Q: The target is the medium/long-chain acyl-CoA thioesterase YigI: MDQKTLEHLPPIHHHLGGHNIYWNDKNTELTIHYTALESFTNPRGTVEGGMICAMLDDVMGLFAFLANDSKPATTINLTMDFLRPCAVGEVLTKCRFIKQGKTVLNLESEAWQNNKMIARSTANFLVLD

The starting minibinder is: MSDDEWMEYLAQIHILQRENFALMLEEADPGATPEEIAEIRRRRREIRAELRAIVREMKRKAQ

In silico complex, binder last:
């Protein structure tokens, strides 16, 4: 990947270490892997919940664009359930629609580590036209 | 699609999304003239078409 491409990557996606992006077979679910760094940890040594929230907001934002006719959209609200501690390392995220409205997109997403769900989110995005 | 290909498409999308958002703000400026608003809307339509084309190509390559 050349220098110019790196300079124009979405800054938050790049900062979170987003990689290995793919759809499921039915094109209804987008997966993105992220790399949680030591610098993302709280004093207990686990990844700060806000950083997991950022990963889920990122996958939901990309999903909202790709799966809704390339229309820009922005987060209205986001609710997080933190289910397990997140360690430094690979985090797998998934996103799908709960409901694809014309003006409001209702999304759900989940974060996984070591084959266990560590967090989940529901969110509403406003379609910007 | 490889990670490198994904990152190249995401970079292209990001550039266009940034321009579109900047144009949205300019369109909302109460000082914008009708001529400026017309040009802004024309460019935003072009950006939308470019974004759709990129996403169509991404979907084709994922098949």
């Amino acid at each position: 990947m050349d220098q110019k491409t790196l300079e124009h990557l979405p800054p938050i996606h790049h900062h979170l270490g987003g990689h290995n992006i793919y759809w499921n077979d039915k094109n209804t679910e987008l997966t993105i892997h992220y790399t949680a760094l030591e610098s993302f940890t709280n004093p207990r040594g686990t990844v700060e919940g806000g950083m997991i929230c950022a990963m889920l907001d990122d996958v939901m934002g990309l999903f909202a664009f790709l799966a809704n006719d390339s229309k820009p959209a922005t987060t209205i609200n986001l609710t997080m359930d933190f289910l397990r501690p997140c360690a430094v390392g690979e985090v797998l995220t998934k996103c799908r629609f709960i409901k694809q409205g014309k003006t409001v997109l209702n999304l759900e997403s989940e974060a996984w580590q070591n084959n266990k769900m560590i967090a989940r989110s529901t969110a509403n995005f406003l379609v910007l036209d | 699609m490889s990670d490198d290909e994904w990152m190249e498409y995401l970079a292209q999308i990001h550039i266009l999304q940034r321009e579109n958002f900047a144009l949205m703000l300019e369109e909302a400026d109460p000082g914008a003239t009708p001529e400026e608003i017309a040009e802004i809307r024309r460019r935003r339509r072009e950006i939308r078409a470019e974004l759709r084309a990129i996403v169509r190509e991404m979907k084709r390559k994922a098949q």

A: All structures and binding changes here are computed predictions, not laboratory measurements.

Q: The first trial changes binder aspartate 4 to asparagine, arginine 48 to leucine and lysine 59 to proline. Asp4, in the first helix, grazes target Met1. In the second helix, Arg48 hydrogen-bonds to the backbone of target Asp69 and Ser70 and lies against Lys71, while Lys59 brushes target Leu66. Is this predicted to be favourable for binding?

A: No, highly unfavourable, and the binder cannot be placed reliably. Leucine's side chain cannot hydrogen-bond and proline disrupts helices, so either could be responsible.

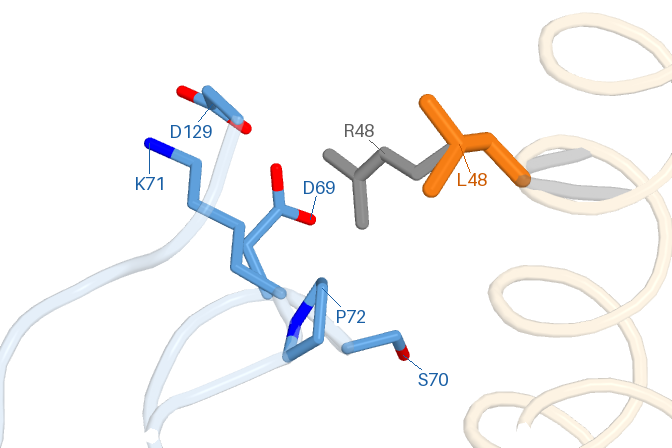
Arginine 48 to leucine, overlaid on the earlier pose near target Asp69, Ser70 and Lys71, with the old side chain gray, the new one orange and target residues blue. The close-ups each come from a single predicted structure, whose polar contacts are dashed; the text counts only contacts that most of the models share.

Q: Take aspartate 4 to tyrosine, alanine 11 to leucine and isoleucine 15 to leucine, all in the first helix. Asp4 skims target Met1, Ala11 meets target His8 and Leu9, and Ile15 touches His8. A predicted help, a hindrance, or neither?

A: A major hindrance, leaving the binding position uncertain. Leucine may crowd the space that suits alanine, but no mutation is isolated.

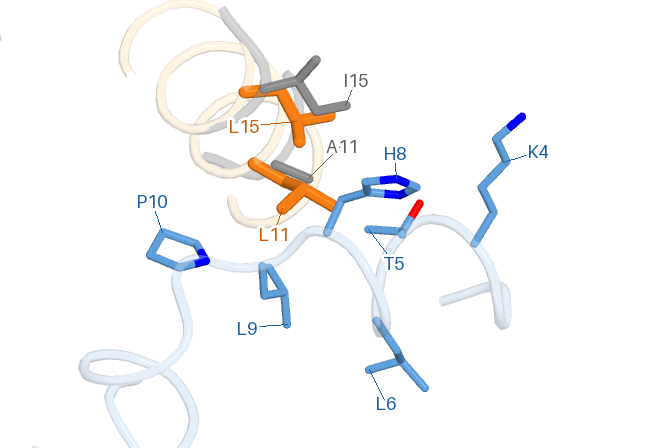
Alanine 11 to leucine and isoleucine 15 to leucine, overlaid on the earlier pose near target His8 and Leu9.

Q: Now methionine 7 to arginine, leucine 10 to isoleucine and glutamine 63 to phenylalanine. In the first helix, Met7 touches target Met1, Leu9 and His13, and Leu10 touches target Pro10, His13 and Leu62. Terminal Gln63 grazes target Asn27. Tighter or looser predicted binding?

A: Looser. Arg7 trades target His13 for a hydrogen bond to the Gly18 backbone, Ile10 keeps only Pro10, and Phe63 rests on Asn27. Binder Trp6 gains target Trp23, while binder His14 loses Pro11. The thinner packing around positions 7 and 10 may outweigh the gains.

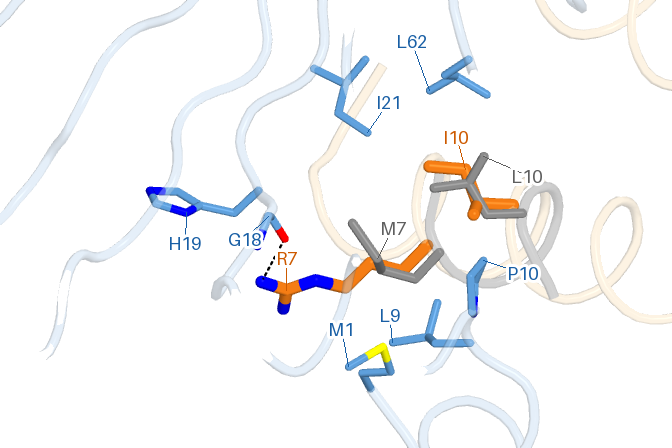
Methionine 7 to arginine and leucine 10 to isoleucine, with target Leu9, Pro10, Gly18 and Leu62.

Q: Leucine 10 to valine and arginine 48 to leucine alter the contacts with target Pro10, His13 and Leu62 and with the target's Asp69–Lys71 loop, respectively. Is this predicted to strengthen or weaken binding?

A: To weaken it greatly, with no dependable placement. Valine has less reach and Leu48 lacks a side-chain hydrogen-bond donor; both may contribute.

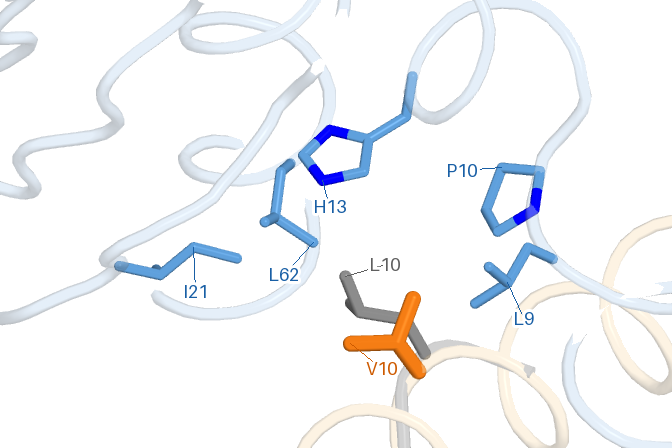
Leucine 10 to valine, overlaid on the earlier pose near target Pro10, His13 and Leu62.

Q: Is leucine 10 to tyrosine alone, at that same Pro10, His13 and Leu62 patch, predicted to be favourable?

A: No, unfavourable. Tyr10 keeps those contacts and adds target Leu9 and Ile21, but binder His14 loses target Pro11 and binder Met58 loses Leu66. The larger ring may shift the binder, so touching more locally need not improve the whole fit.

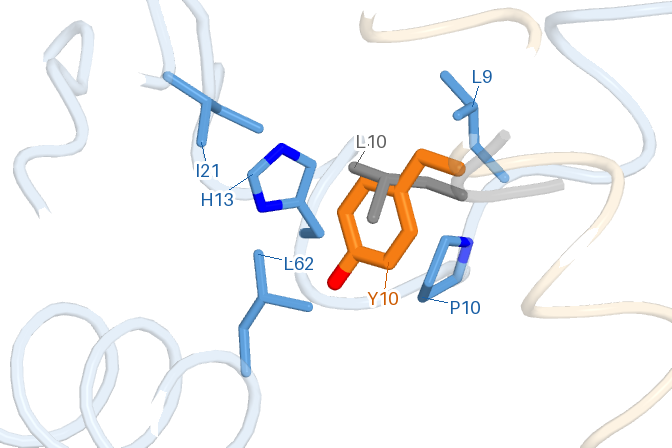
Leucine 10 to tyrosine, with target Leu9, Pro10, His13, Ile21 and Leu62.

Q: What is the predicted verdict on lysine 59 to glycine, where Lys59 only brushes target Leu66?

A: A severe hindrance, and the model finds no convincing complex. So faint a contact hardly explains it. Glycine, like proline earlier, may destabilise the end of the second helix.

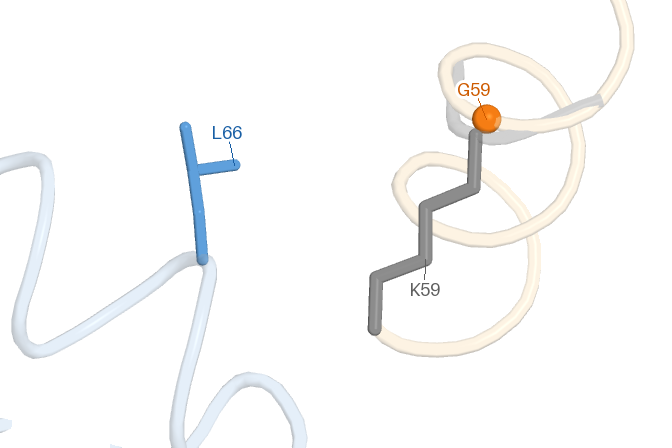
Lysine 59 to glycine, overlaid on the earlier pose near target Leu66.

Q: Ile13, in the first helix, rests against target Phe65. Is tighter or looser binding expected after isoleucine 13 to phenylalanine?

A: Much looser, with the placement in doubt. Aromatic rings can stack, but this spot may accept only isoleucine's compact shape.

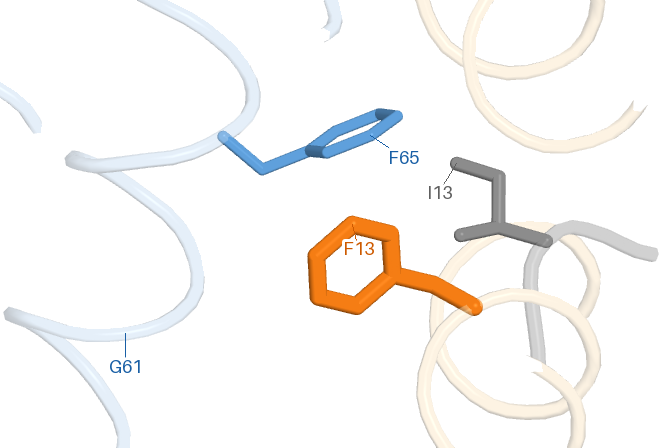
Isoleucine 13 to phenylalanine, with target Gly61 and Phe65.

Q: Consider threonine 33 to serine with arginine 48 to glutamine. Thr33 sits in a binder loop without lasting target contact, and Arg48 engages target Asp69, Ser70 and Lys71. Does predicted binding strengthen or weaken?

A: It strengthens, and this becomes the current lead, carrying both mutations forward. Gln48 keeps only the hydrogen bond to the Ser70 backbone, and Ser33 stays clear of the target. A neutral donor may suit the vicinity of positive Lys71 better, though a contribution from Ser33 cannot be excluded.

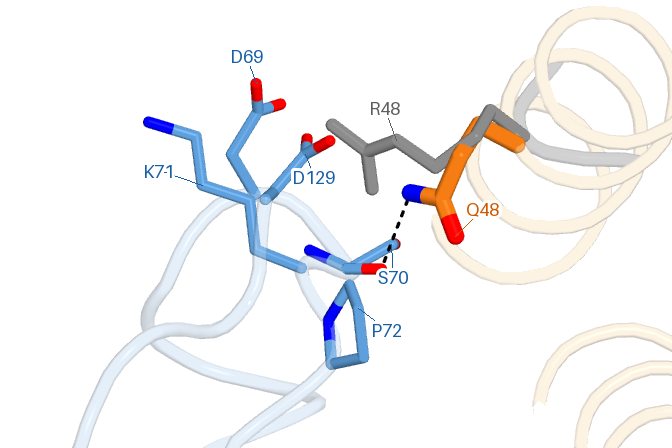
Arginine 48 to glutamine, with target Asp69, Ser70 and Lys71.

Q: On the current lead, Glu8 in the first helix just reaches target Thr5. Is glutamate 8 to aspartate predicted to be favourable?

A: No, very unfavourable, giving no trustworthy arrangement. The charge is unchanged and the contact marginal, so aspartate's poorer helix-forming tendency is a plausible cause.

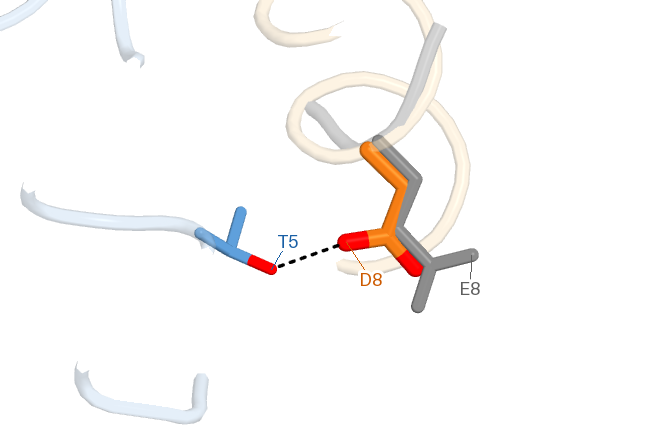
Glutamate 8 to aspartate, with target Thr5.

Q: Next come tryptophan 6 to isoleucine and methionine 7 to isoleucine. Trp6 hydrogen-bonds to the backbone of target Ile21 and nestles against Ile21 and Leu66, while Met7 touches target Met1, Leu9 and His13. Help or hindrance, as modelled?

A: A large hindrance, with the complex unresolved. Isoleucine offers neither tryptophan's broad ring and NH donor nor methionine's flexible reach, and either loss could matter.

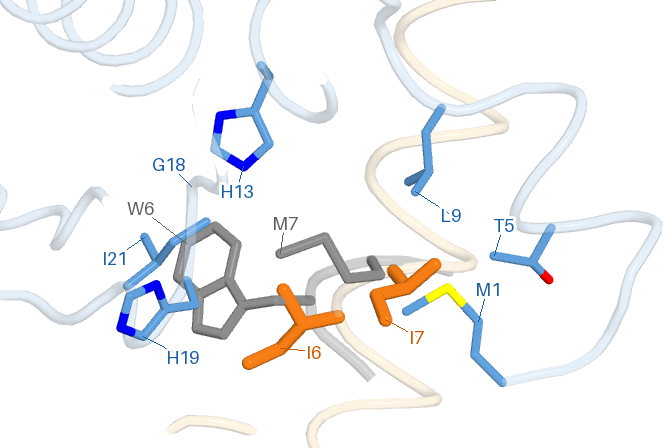
Tryptophan 6 to isoleucine and methionine 7 to isoleucine, overlaid on the earlier pose near target Leu9, His13 and Ile21.

Q: Another trial combines methionine 7 to alanine, glutamate 8 to valine and glutamine 17 to leucine. Met7 meets target Met1, Leu9 and His13, Glu8 skims Thr5, and Gln17, further along the helix, lies on target Phe65. Tighter or looser in the prediction?

A: Far looser, without a reliable position. Alanine removes packing surface and valine, like aspartate, suits helices poorly, but the effects cannot be separated.

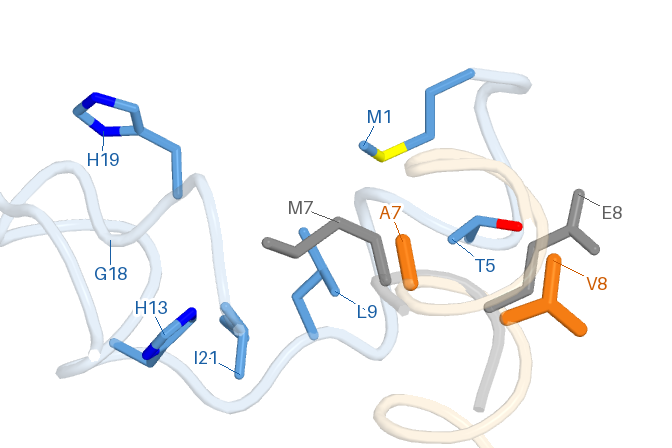
Methionine 7 to alanine and glutamate 8 to valine, overlaid on the earlier pose near target Thr5, Leu9 and His13.

Q: Ile15 touches target His8, and Gln48 hydrogen-bonds to the target's Ser70 backbone. Are isoleucine 15 to glutamine and glutamine 48 to leucine predicted to strengthen or weaken binding?

A: To weaken it sharply. Gln15 still meets His8 and binder Phe21 gains target Pro72, but Leu48 merely grazes Ser70. The lost hydrogen bond is a likely cause: every Leu48 variant so far fares badly, although always alongside other mutations.

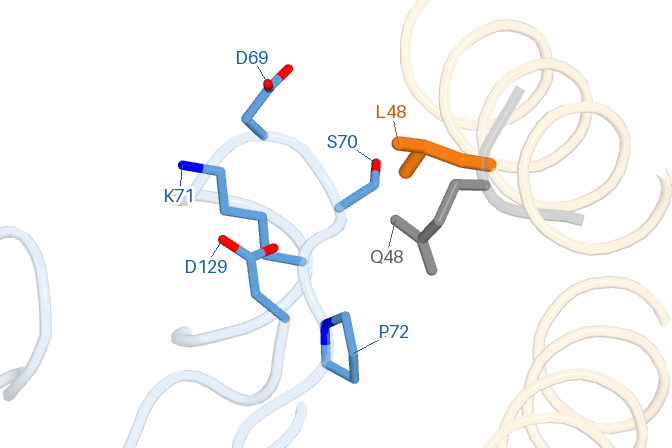
Glutamine 48 to leucine, with target Asp69, Ser70 and Lys71.

Q: Are aspartate 4 to isoleucine and glutamate 8 to aspartate, at light contacts with target Met1 and Thr5, predicted to be favourable?

A: No, strongly unfavourable, and the docking is uncertain. Asp8 does comparable harm alone, so this says little about Ile4.

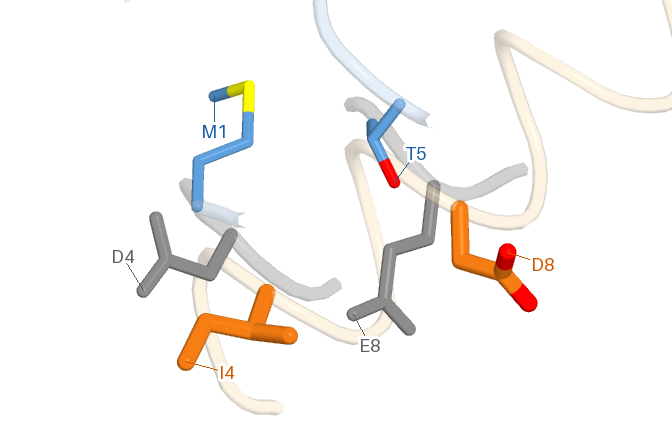
Aspartate 4 to isoleucine and glutamate 8 to aspartate, overlaid on the earlier pose near target Met1 and Thr5.

Q: Asp3, at the start of the first helix, hydrogen-bonds to the backbone of Asn20 in a target strand. Is aspartate 3 to asparagine an expected help or hindrance?

A: A hindrance. Asn3 keeps the bond and adds target His19, and binder Phe21 gains target Pro72, so the contacts do not explain the decline.

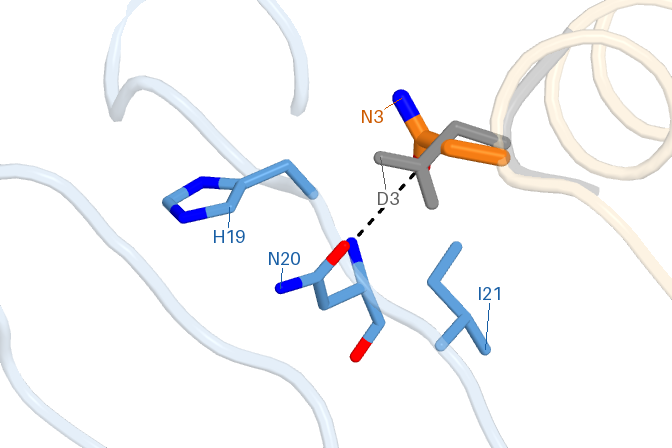
Aspartate 3 to asparagine, with target His19, Asn20 and Ile21.

Q: Tighter or looser predicted binding after isoleucine 13 to leucine, against target Phe65?

A: Much looser, with no credible placement. Leucine is the same size but branches differently. Together with the phenylalanine result, this suggests that shape matters here beyond hydrophobicity.

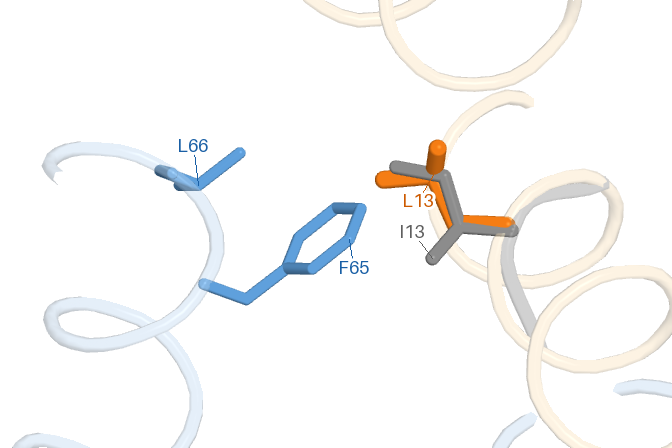
Isoleucine 13 to leucine, with target Phe65 and Leu66.

Q: His14, in the first helix, lies across target Leu9, Pro10 and Pro11. Is histidine 14 to tyrosine predicted to strengthen or weaken binding?

A: To strengthen it, so Tyr14 joins the current lead. It covers the same residues, and its larger aromatic face probably suits the proline rings. Binder Ile15 gains target Leu9 and binder Met24 gains Pro72, while binder Met7 loses Met1 and Leu9 and binder Ala11 loses His8.

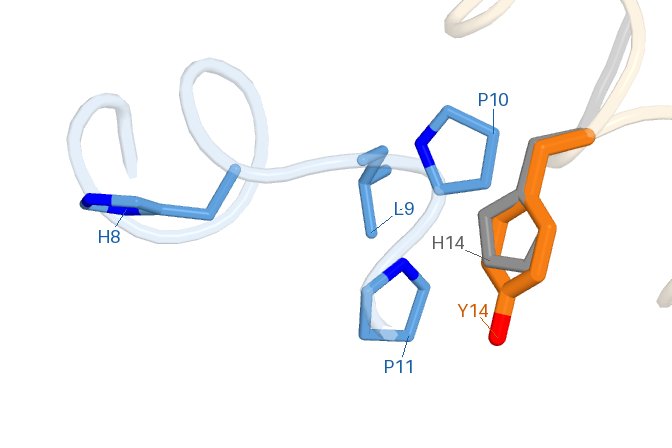
Histidine 14 to tyrosine, with target Leu9, Pro10 and Pro11.

Q: Take aspartate 3 to asparagine, asparagine 20 to glutamine and glycine 31 to alanine. Binder Asp3 now touches target His19 and bonds to the target's Asn20 backbone. The binder's own Asn20, in the first helix, grazes target Pro72, and loop residue Gly31 has no lasting contact. Is the set predicted to be favourable?

A: Yes, favourable, and all three are kept. Asn3 preserves its predecessor's contacts, Gln20 settles onto Pro72, Ala31 stays off the target, and binder Phe21 gains target Pro72 and Leu128. Since Asn3 alone hurts the previous lead, glutamine's extra reach is a more plausible explanation, though it is not isolated.

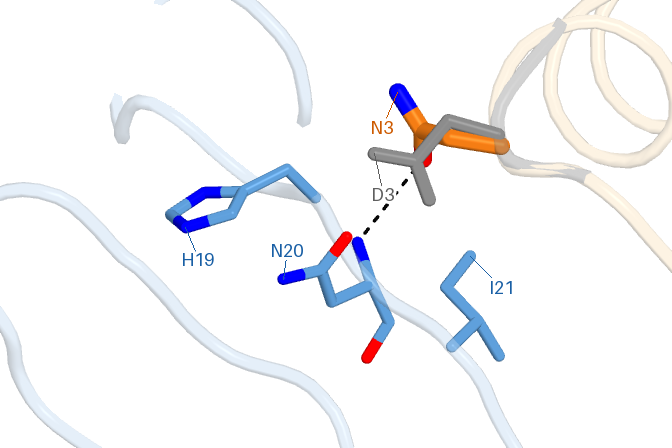
Aspartate 3 to asparagine, with target His19, Asn20 and Ile21.

Q: Which design is best overall?

A: That last one, carrying Asn3, Tyr14, Gln20, Ala31, Ser33 and Gln48. It is confidently placed and predicted to bind far better than the start: MSNDEWMEYLAQIYILQREQFALMLEEADPAASPEEIAEIRRRRREIQAELRAIVREMKRKAQ

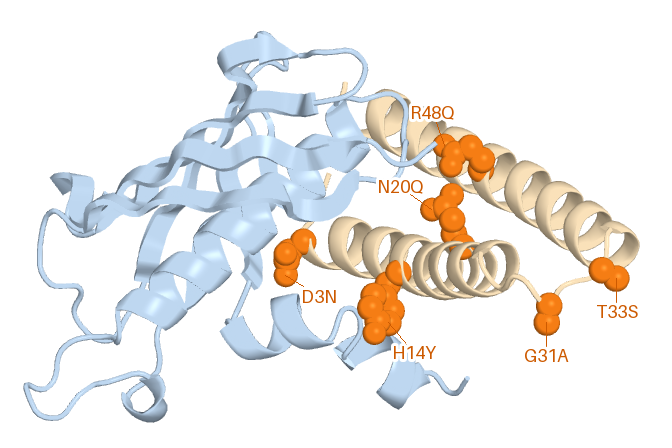
The final complex, with the target pale blue, the binder pale orange and side chains that differ from the start as orange spheres.

Q: What does this target want from a binder?

A: The predictions favour closely fitted hydrophobic side chains along the first helix: Trp6 against target Ile21 and Leu66, Leu10 against Pro10 and Leu62, Ile13 against Phe65, and aromatic Tyr14 over Leu9, Pro10 and Pro11. Binder Gln20, Phe21 and Met24 extend the interface to target Pro72, while binder Leu51 and Val55 help cover Phe65.

Polar groups serve the edges. Binder Asn3 bonds to the target backbone at Asn20, Gln48 at Ser70 and Arg44 at Asp129, and binder Arg52 forms a salt bridge with target Asp69. Of these, only positions 3 and 48 are varied.

The predictions argue against enlarging Leu10, reshaping Ile13 and, less conclusively, losing the hydrogen-bond donor at 48. They also disfavour poor helix formers such as aspartate at 8 or glycine at 59, even where target contact is faint.